Client: The target is 5-hydroxyisourate hydrolase from Bacillaceae: MSGKLTTHVLDTSIGRPASGILVELWRYEPKAGEFQKICEGRVKENGRFDKPLLEGTEMRTGRYEMLFHVYDYFQSQEVYQTEPPFYNVIPVSFGIADAAEHYHVPLLIAPGGYSTYRGS

The starting binder is a nanobody: EVQLVESGGGLVQPGGSLRLSCAASGGTSSNYVMGWFRQAPGKEREFVAAILVSIGFAAYADSVKGRFTISADNSKNTAYLQMNSLKPEDTAVYYCAKYDEAEPSDWGQGTLVTVSS

Consultant: All structures and binding effects here come from computational prediction, not laboratory measurement.

Client: Numbering each chain sequentially, is p.Asn31Ile in the binder's CDR1 likely to strengthen binding?

Consultant: No, predicted binding is far weaker. Asn31 rests against the target's Tyr117, and with isoleucine the binder has no reliable placement. That one contact doesn't explain why.

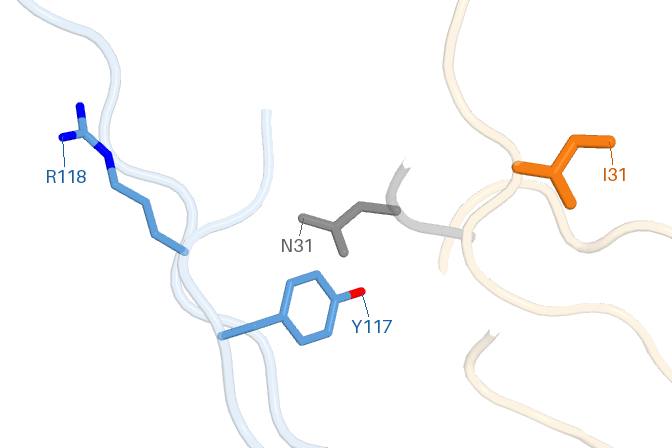
p.Asn31Ile overlaid on the earlier pose, with the old side chain gray, the new orange, and target Tyr117 and Arg118 blue. These views use one predicted model apiece and draw its polar contacts as dashes; a bond that most other predictions lack is treated as absent in the text.

Client: Could p.Tyr99Ser in CDR3 give a tighter hold?

Consultant: No, the modelled hold is much looser. Tyr99 lies against target Leu10 and Gly15 and hydrogen-bonds to the Gly15 backbone. The variant finds no dependable position, probably because serine is too short to replace the ring.

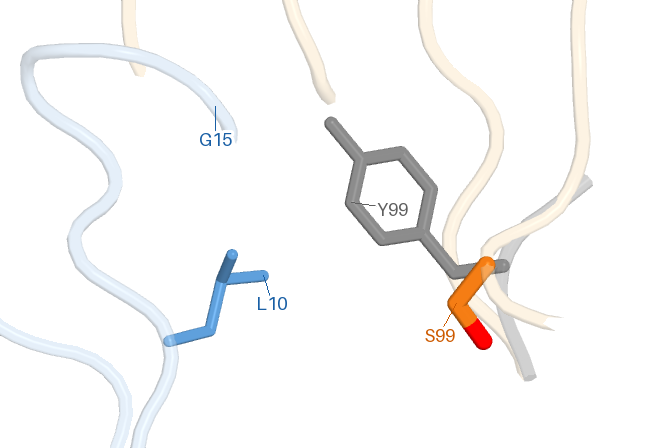
p.Tyr99Ser overlaid on the earlier pose, with target Leu10 and Gly15.

Client: Is p.Glu101Asp in CDR3 tolerated without loss of affinity?

Consultant: No, predicted affinity drops sharply. Glu101 touches target His8 and forms a salt bridge with Arg48. Aspartate keeps the charge but is one carbon shorter, which may be why the docking becomes uncertain.

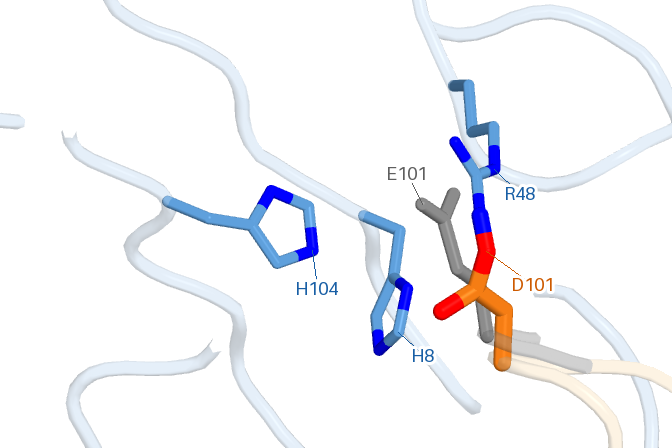
p.Glu101Asp with target His8, Arg48 and His104.

Client: Is p.Ala58Thr in CDR2 likely to strengthen binding?

Consultant: Yes, predicted binding improves, making this the running best. Neither residue steadily touches the target, so the effect seems indirect. Elsewhere, binder Phe37 gains contact with target Gly15, and binder Pro104 with target Arg16.

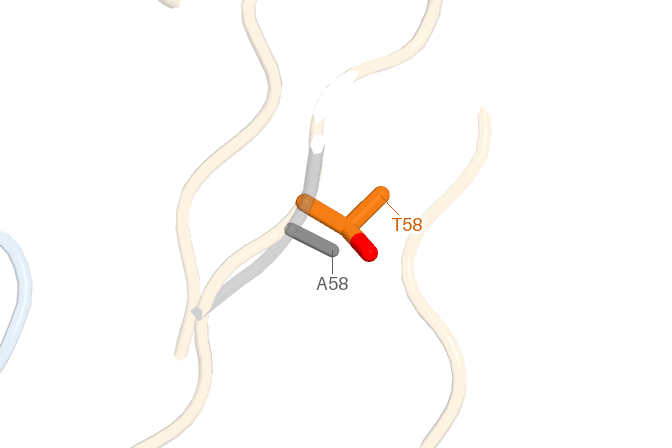
p.Ala58Thr, with no target residue near enough to draw.

Client: Could p.Tyr99His, p.Asp100Gln and p.Glu103Lys in CDR3 together tighten the hold?

Consultant: No, the computed hold is far looser, with no settled arrangement. Previously, Tyr99 bonded to target Gly15, Asp100 grazed target Arg48, and Glu103 formed a salt bridge with that arginine. Lysine might repel it, but this step can't separate the three substitutions.

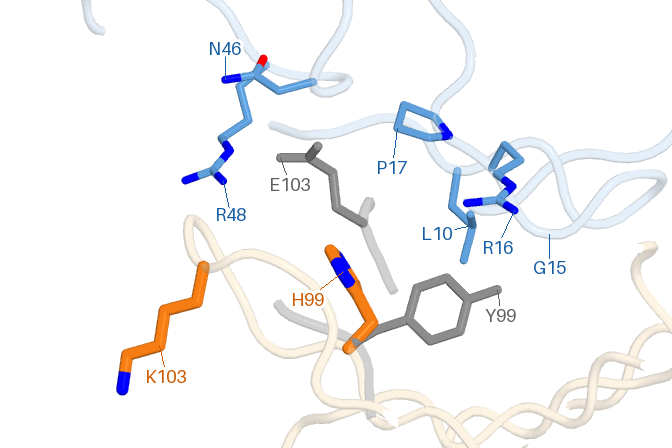
p.Tyr99His and p.Glu103Lys overlaid on the earlier pose, with target Leu10, Gly15, Pro17 and Arg48.

Client: Is p.Glu103Ile alone tolerated?

Consultant: Yes, with predicted affinity about unchanged, so the running best stays. Isoleucine keeps contact with target Asn46 but loses Pro17 and the Arg48 salt bridge, suggesting that bridge is dispensable.

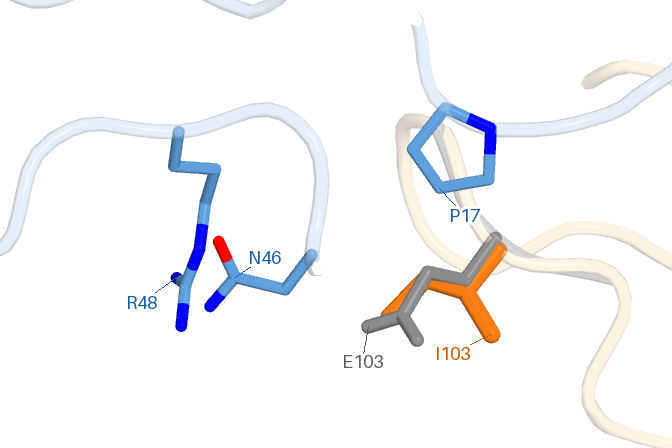
p.Glu103Ile with target Pro17, Asn46 and Arg48.

Client: Is p.Leu52Lys in CDR2 likely to strengthen binding?

Consultant: No, it is expected to weaken it greatly. Leu52 nestles against target Leu108 and Tyr117. A charge probably suits that greasy patch poorly, and the variant can't be placed reliably.

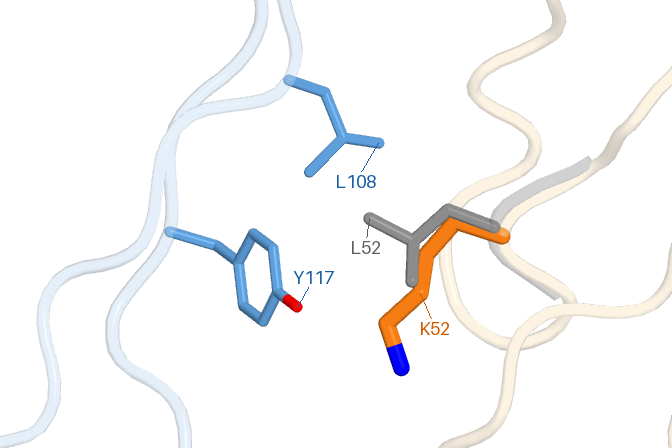
p.Leu52Lys overlaid on the earlier pose, with target Leu108 and Tyr117.

Client: Could p.Ala59Gly in CDR2 give a tighter hold?

Consultant: Yes, the modelled hold tightens, and Gly59 joins Thr58 in the running best. Alanine sits against target Thr12, which glycine only brushes. Binder Phe57 now reaches target Thr12 and Gly113, and binder Ile55 reaches target Tyr117, although the contacts gained with Thr58 disappear. Removing the methyl may let the loop settle closer.

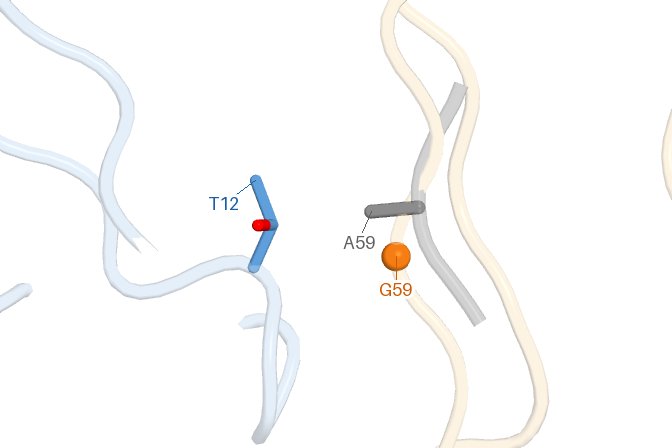
p.Ala59Gly with target Thr12.

Client: Is p.Leu52Tyr tolerated without loss of affinity?

Consultant: No, much of the predicted affinity is lost. Leucine's fit against target Leu108 and Tyr117 gives way to an uncertain placement, perhaps because the ring is too bulky.

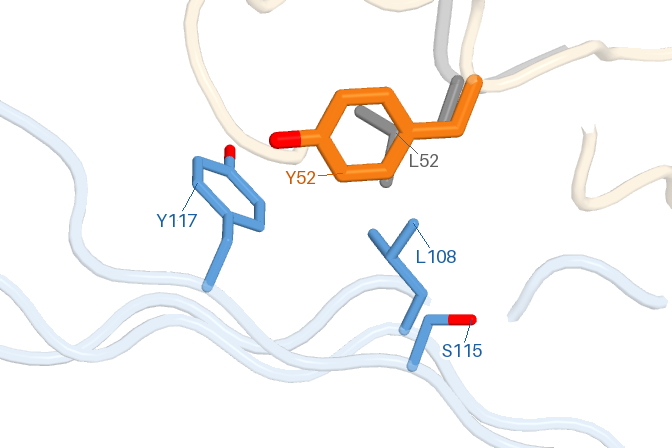
p.Leu52Tyr with target Leu108, Ser115 and Tyr117.

Client: Are p.Thr58Tyr, p.Ala102Val and p.Glu103Asn together likely to strengthen binding?

Consultant: No, computed binding is far weaker, and no convincing complex emerges. In the running best, Thr58 skims target Thr12, Ala102 tucks against target His8, Leu10 and Pro17, and Glu103 meets target Pro17 and Asn46. Valine may crowd alanine's niche, though any of the three could be responsible.

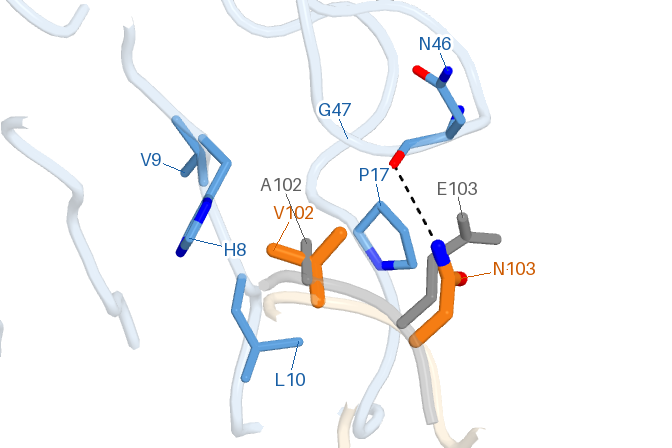
p.Ala102Val and p.Glu103Asn with target His8, Leu10, Pro17 and Asn46.

Client: Could p.Glu101Tyr tighten the hold?

Consultant: No, the predicted hold stays similar, and the running best is unchanged. Tyrosine gives up the salt bridge but lies against target His8, Arg48 and His104, so broader packing plausibly offsets the lost charge.

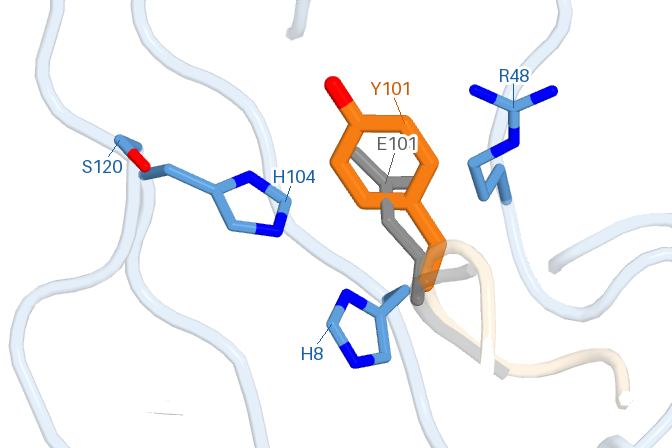
p.Glu101Tyr with target His8, Arg48, His104 and Ser120.

Client: Are p.Asn31Leu, p.Ile55Met and p.Tyr99Gln tolerated together?

Consultant: No, modelled affinity falls steeply. Asn31 and Ile55 both touch target Tyr117, and Tyr99 covers target Leu10 and Gly15, while the variant's contacts are too uncertain to read. Losing the ring is a plausible cause, given the serine result, but isn't isolated here.

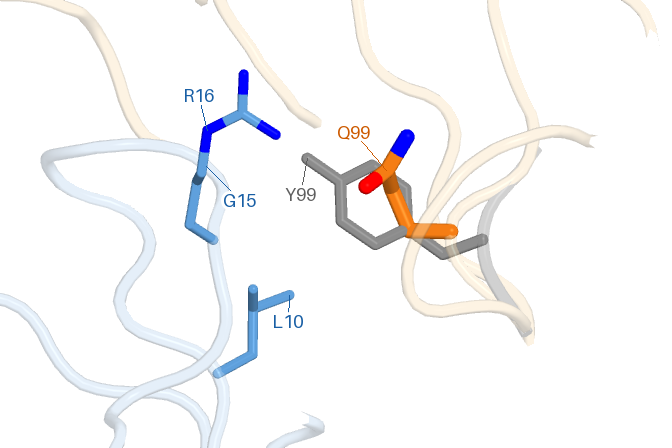
p.Tyr99Gln overlaid on the earlier pose, with target Leu10, Gly15 and Arg16.

Client: Are p.Asn31Ile, p.Glu101Tyr and p.Glu103Ile together likely to strengthen binding?

Consultant: Yes, predicted binding improves, and all three enter the running best. Ile31 keeps the contact with target Tyr117, and Ile103 those with target Pro17 and Asn46. Tyr101 trades the salt bridge for packing against target His8, Arg48 and His104, plus a hydrogen bond to the Ser120 backbone. Binder Ala102 loses touch with His8.

Singly, Tyr101 and Ile103 look neutral, and Ile31 very harmful in the starting design. Context evidently matters. The new hydrogen bond may help, but the contacts don't fully explain the reversal.

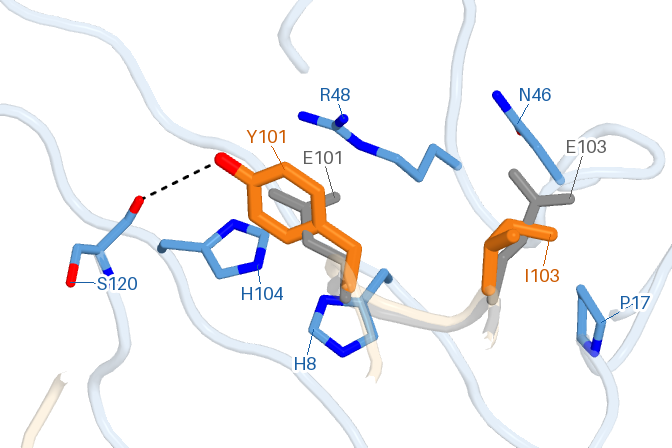
p.Glu101Tyr and p.Glu103Ile with target His8, Pro17, Asn46, Arg48, His104 and Ser120.

Client: Could p.Leu52Ala, p.Tyr99Trp and p.Tyr101Glu give a tighter hold?

Consultant: No, the computed hold is looser. Ala52 loses target Tyr117 and scarcely reaches Leu108. Glu101 regains the salt bridge with target Arg48 but loses His104 and Ser120. Trp99 preserves tyrosine's contacts, and binder Phe37 picks up target Arg16, so the cost may lie at 52 or 101.

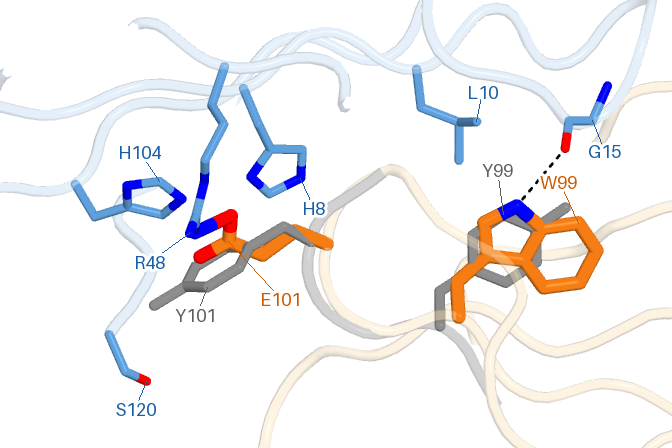
p.Tyr101Glu and p.Tyr99Trp with target His8, Leu10, Gly15, Arg48, His104 and Ser120.

Client: Is p.Gly59Lys tolerated without loss of affinity?

Consultant: No, a large loss is predicted. Glycine only brushes target Thr12, yet with lysine the binder has no clear seat. There is probably no room for a long, charged side chain.

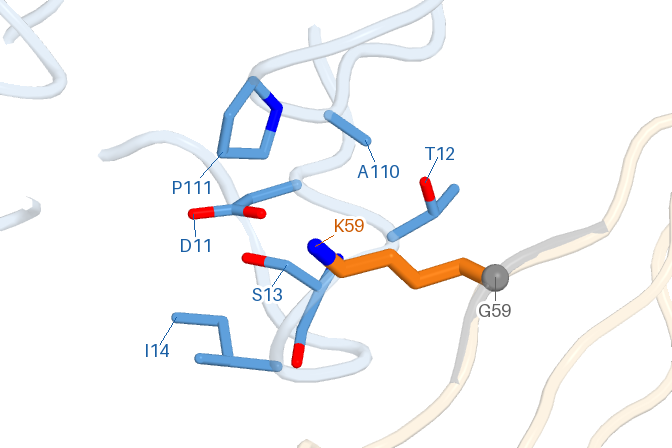
p.Gly59Lys overlaid on the earlier pose, with target Asp11, Thr12, Ser13 and Ile14.

Client: Are p.Leu52Ile, p.Tyr99Arg and p.Tyr101Val likely to strengthen binding?

Consultant: No, expected binding is far weaker, with no trustworthy placement. This step reshapes the side chain against target Leu108 and removes the rings against target Leu10 and His8, so the blame can't be assigned.

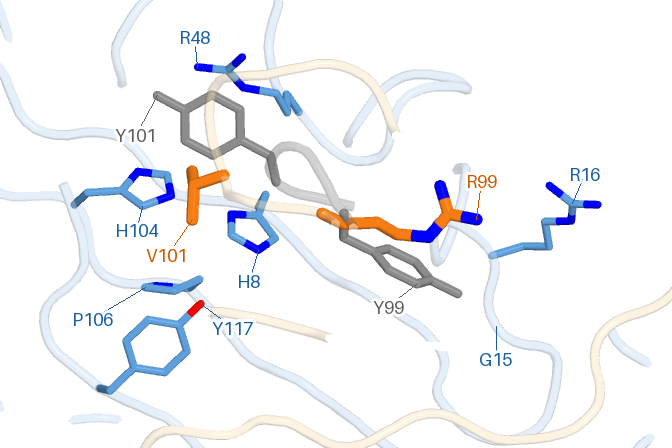
p.Tyr101Val and p.Tyr99Arg overlaid on the earlier pose, with target His8, Gly15, Arg48 and His104.

Client: Which design is best overall?

Consultant: The one carrying p.Asn31Ile, p.Ala58Thr, p.Ala59Gly, p.Glu101Tyr and p.Glu103Ile. Its interface is confidently modelled, and it is predicted to bind far better than the start: EVQLVESGGGLVQPGGSLRLSCAASGGTSSIYVMGWFRQAPGKEREFVAAILVSIGFTGYADSVKGRFTISADNSKNTAYLQMNSLKPEDTAVYYCAKYDYAIPSDWGQGTLVTVSS

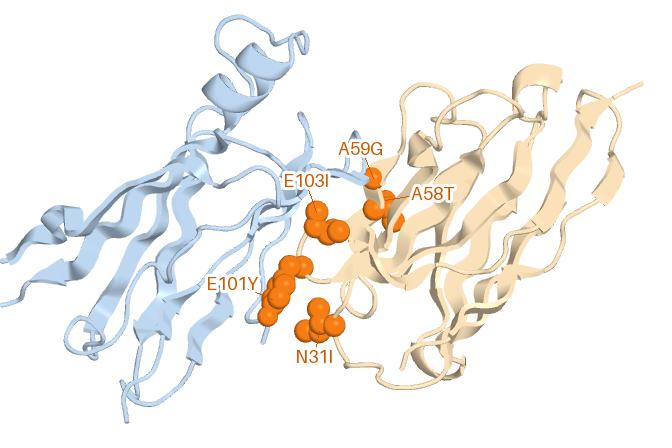
The final complex, target pale blue and binder pale orange, with changed side chains as orange spheres.

Client: What does this target want from a binder?

Consultant: The predictions favor mostly hydrophobic and aromatic packing. Binder Ile31, Leu52 and Ile55 gather on target Tyr117, while Leu52 and Phe57 cover target Leu108. The binder's framework Phe47 lies along target Thr12 to Gly15, and its Val33 meets target Leu10.

In CDR3, they favor a large aromatic at 99 that hydrogen-bonds to target Gly15, and tyrosine at 101 against target His8, Arg48 and His104, combined with isoleucines at 31 and 103. They also favor threonine at 58, glycine at 59 and possibly a small residue at 102. They argue against lysine or tyrosine at 52, lysine at 59, serine at 99 and aspartate at 101.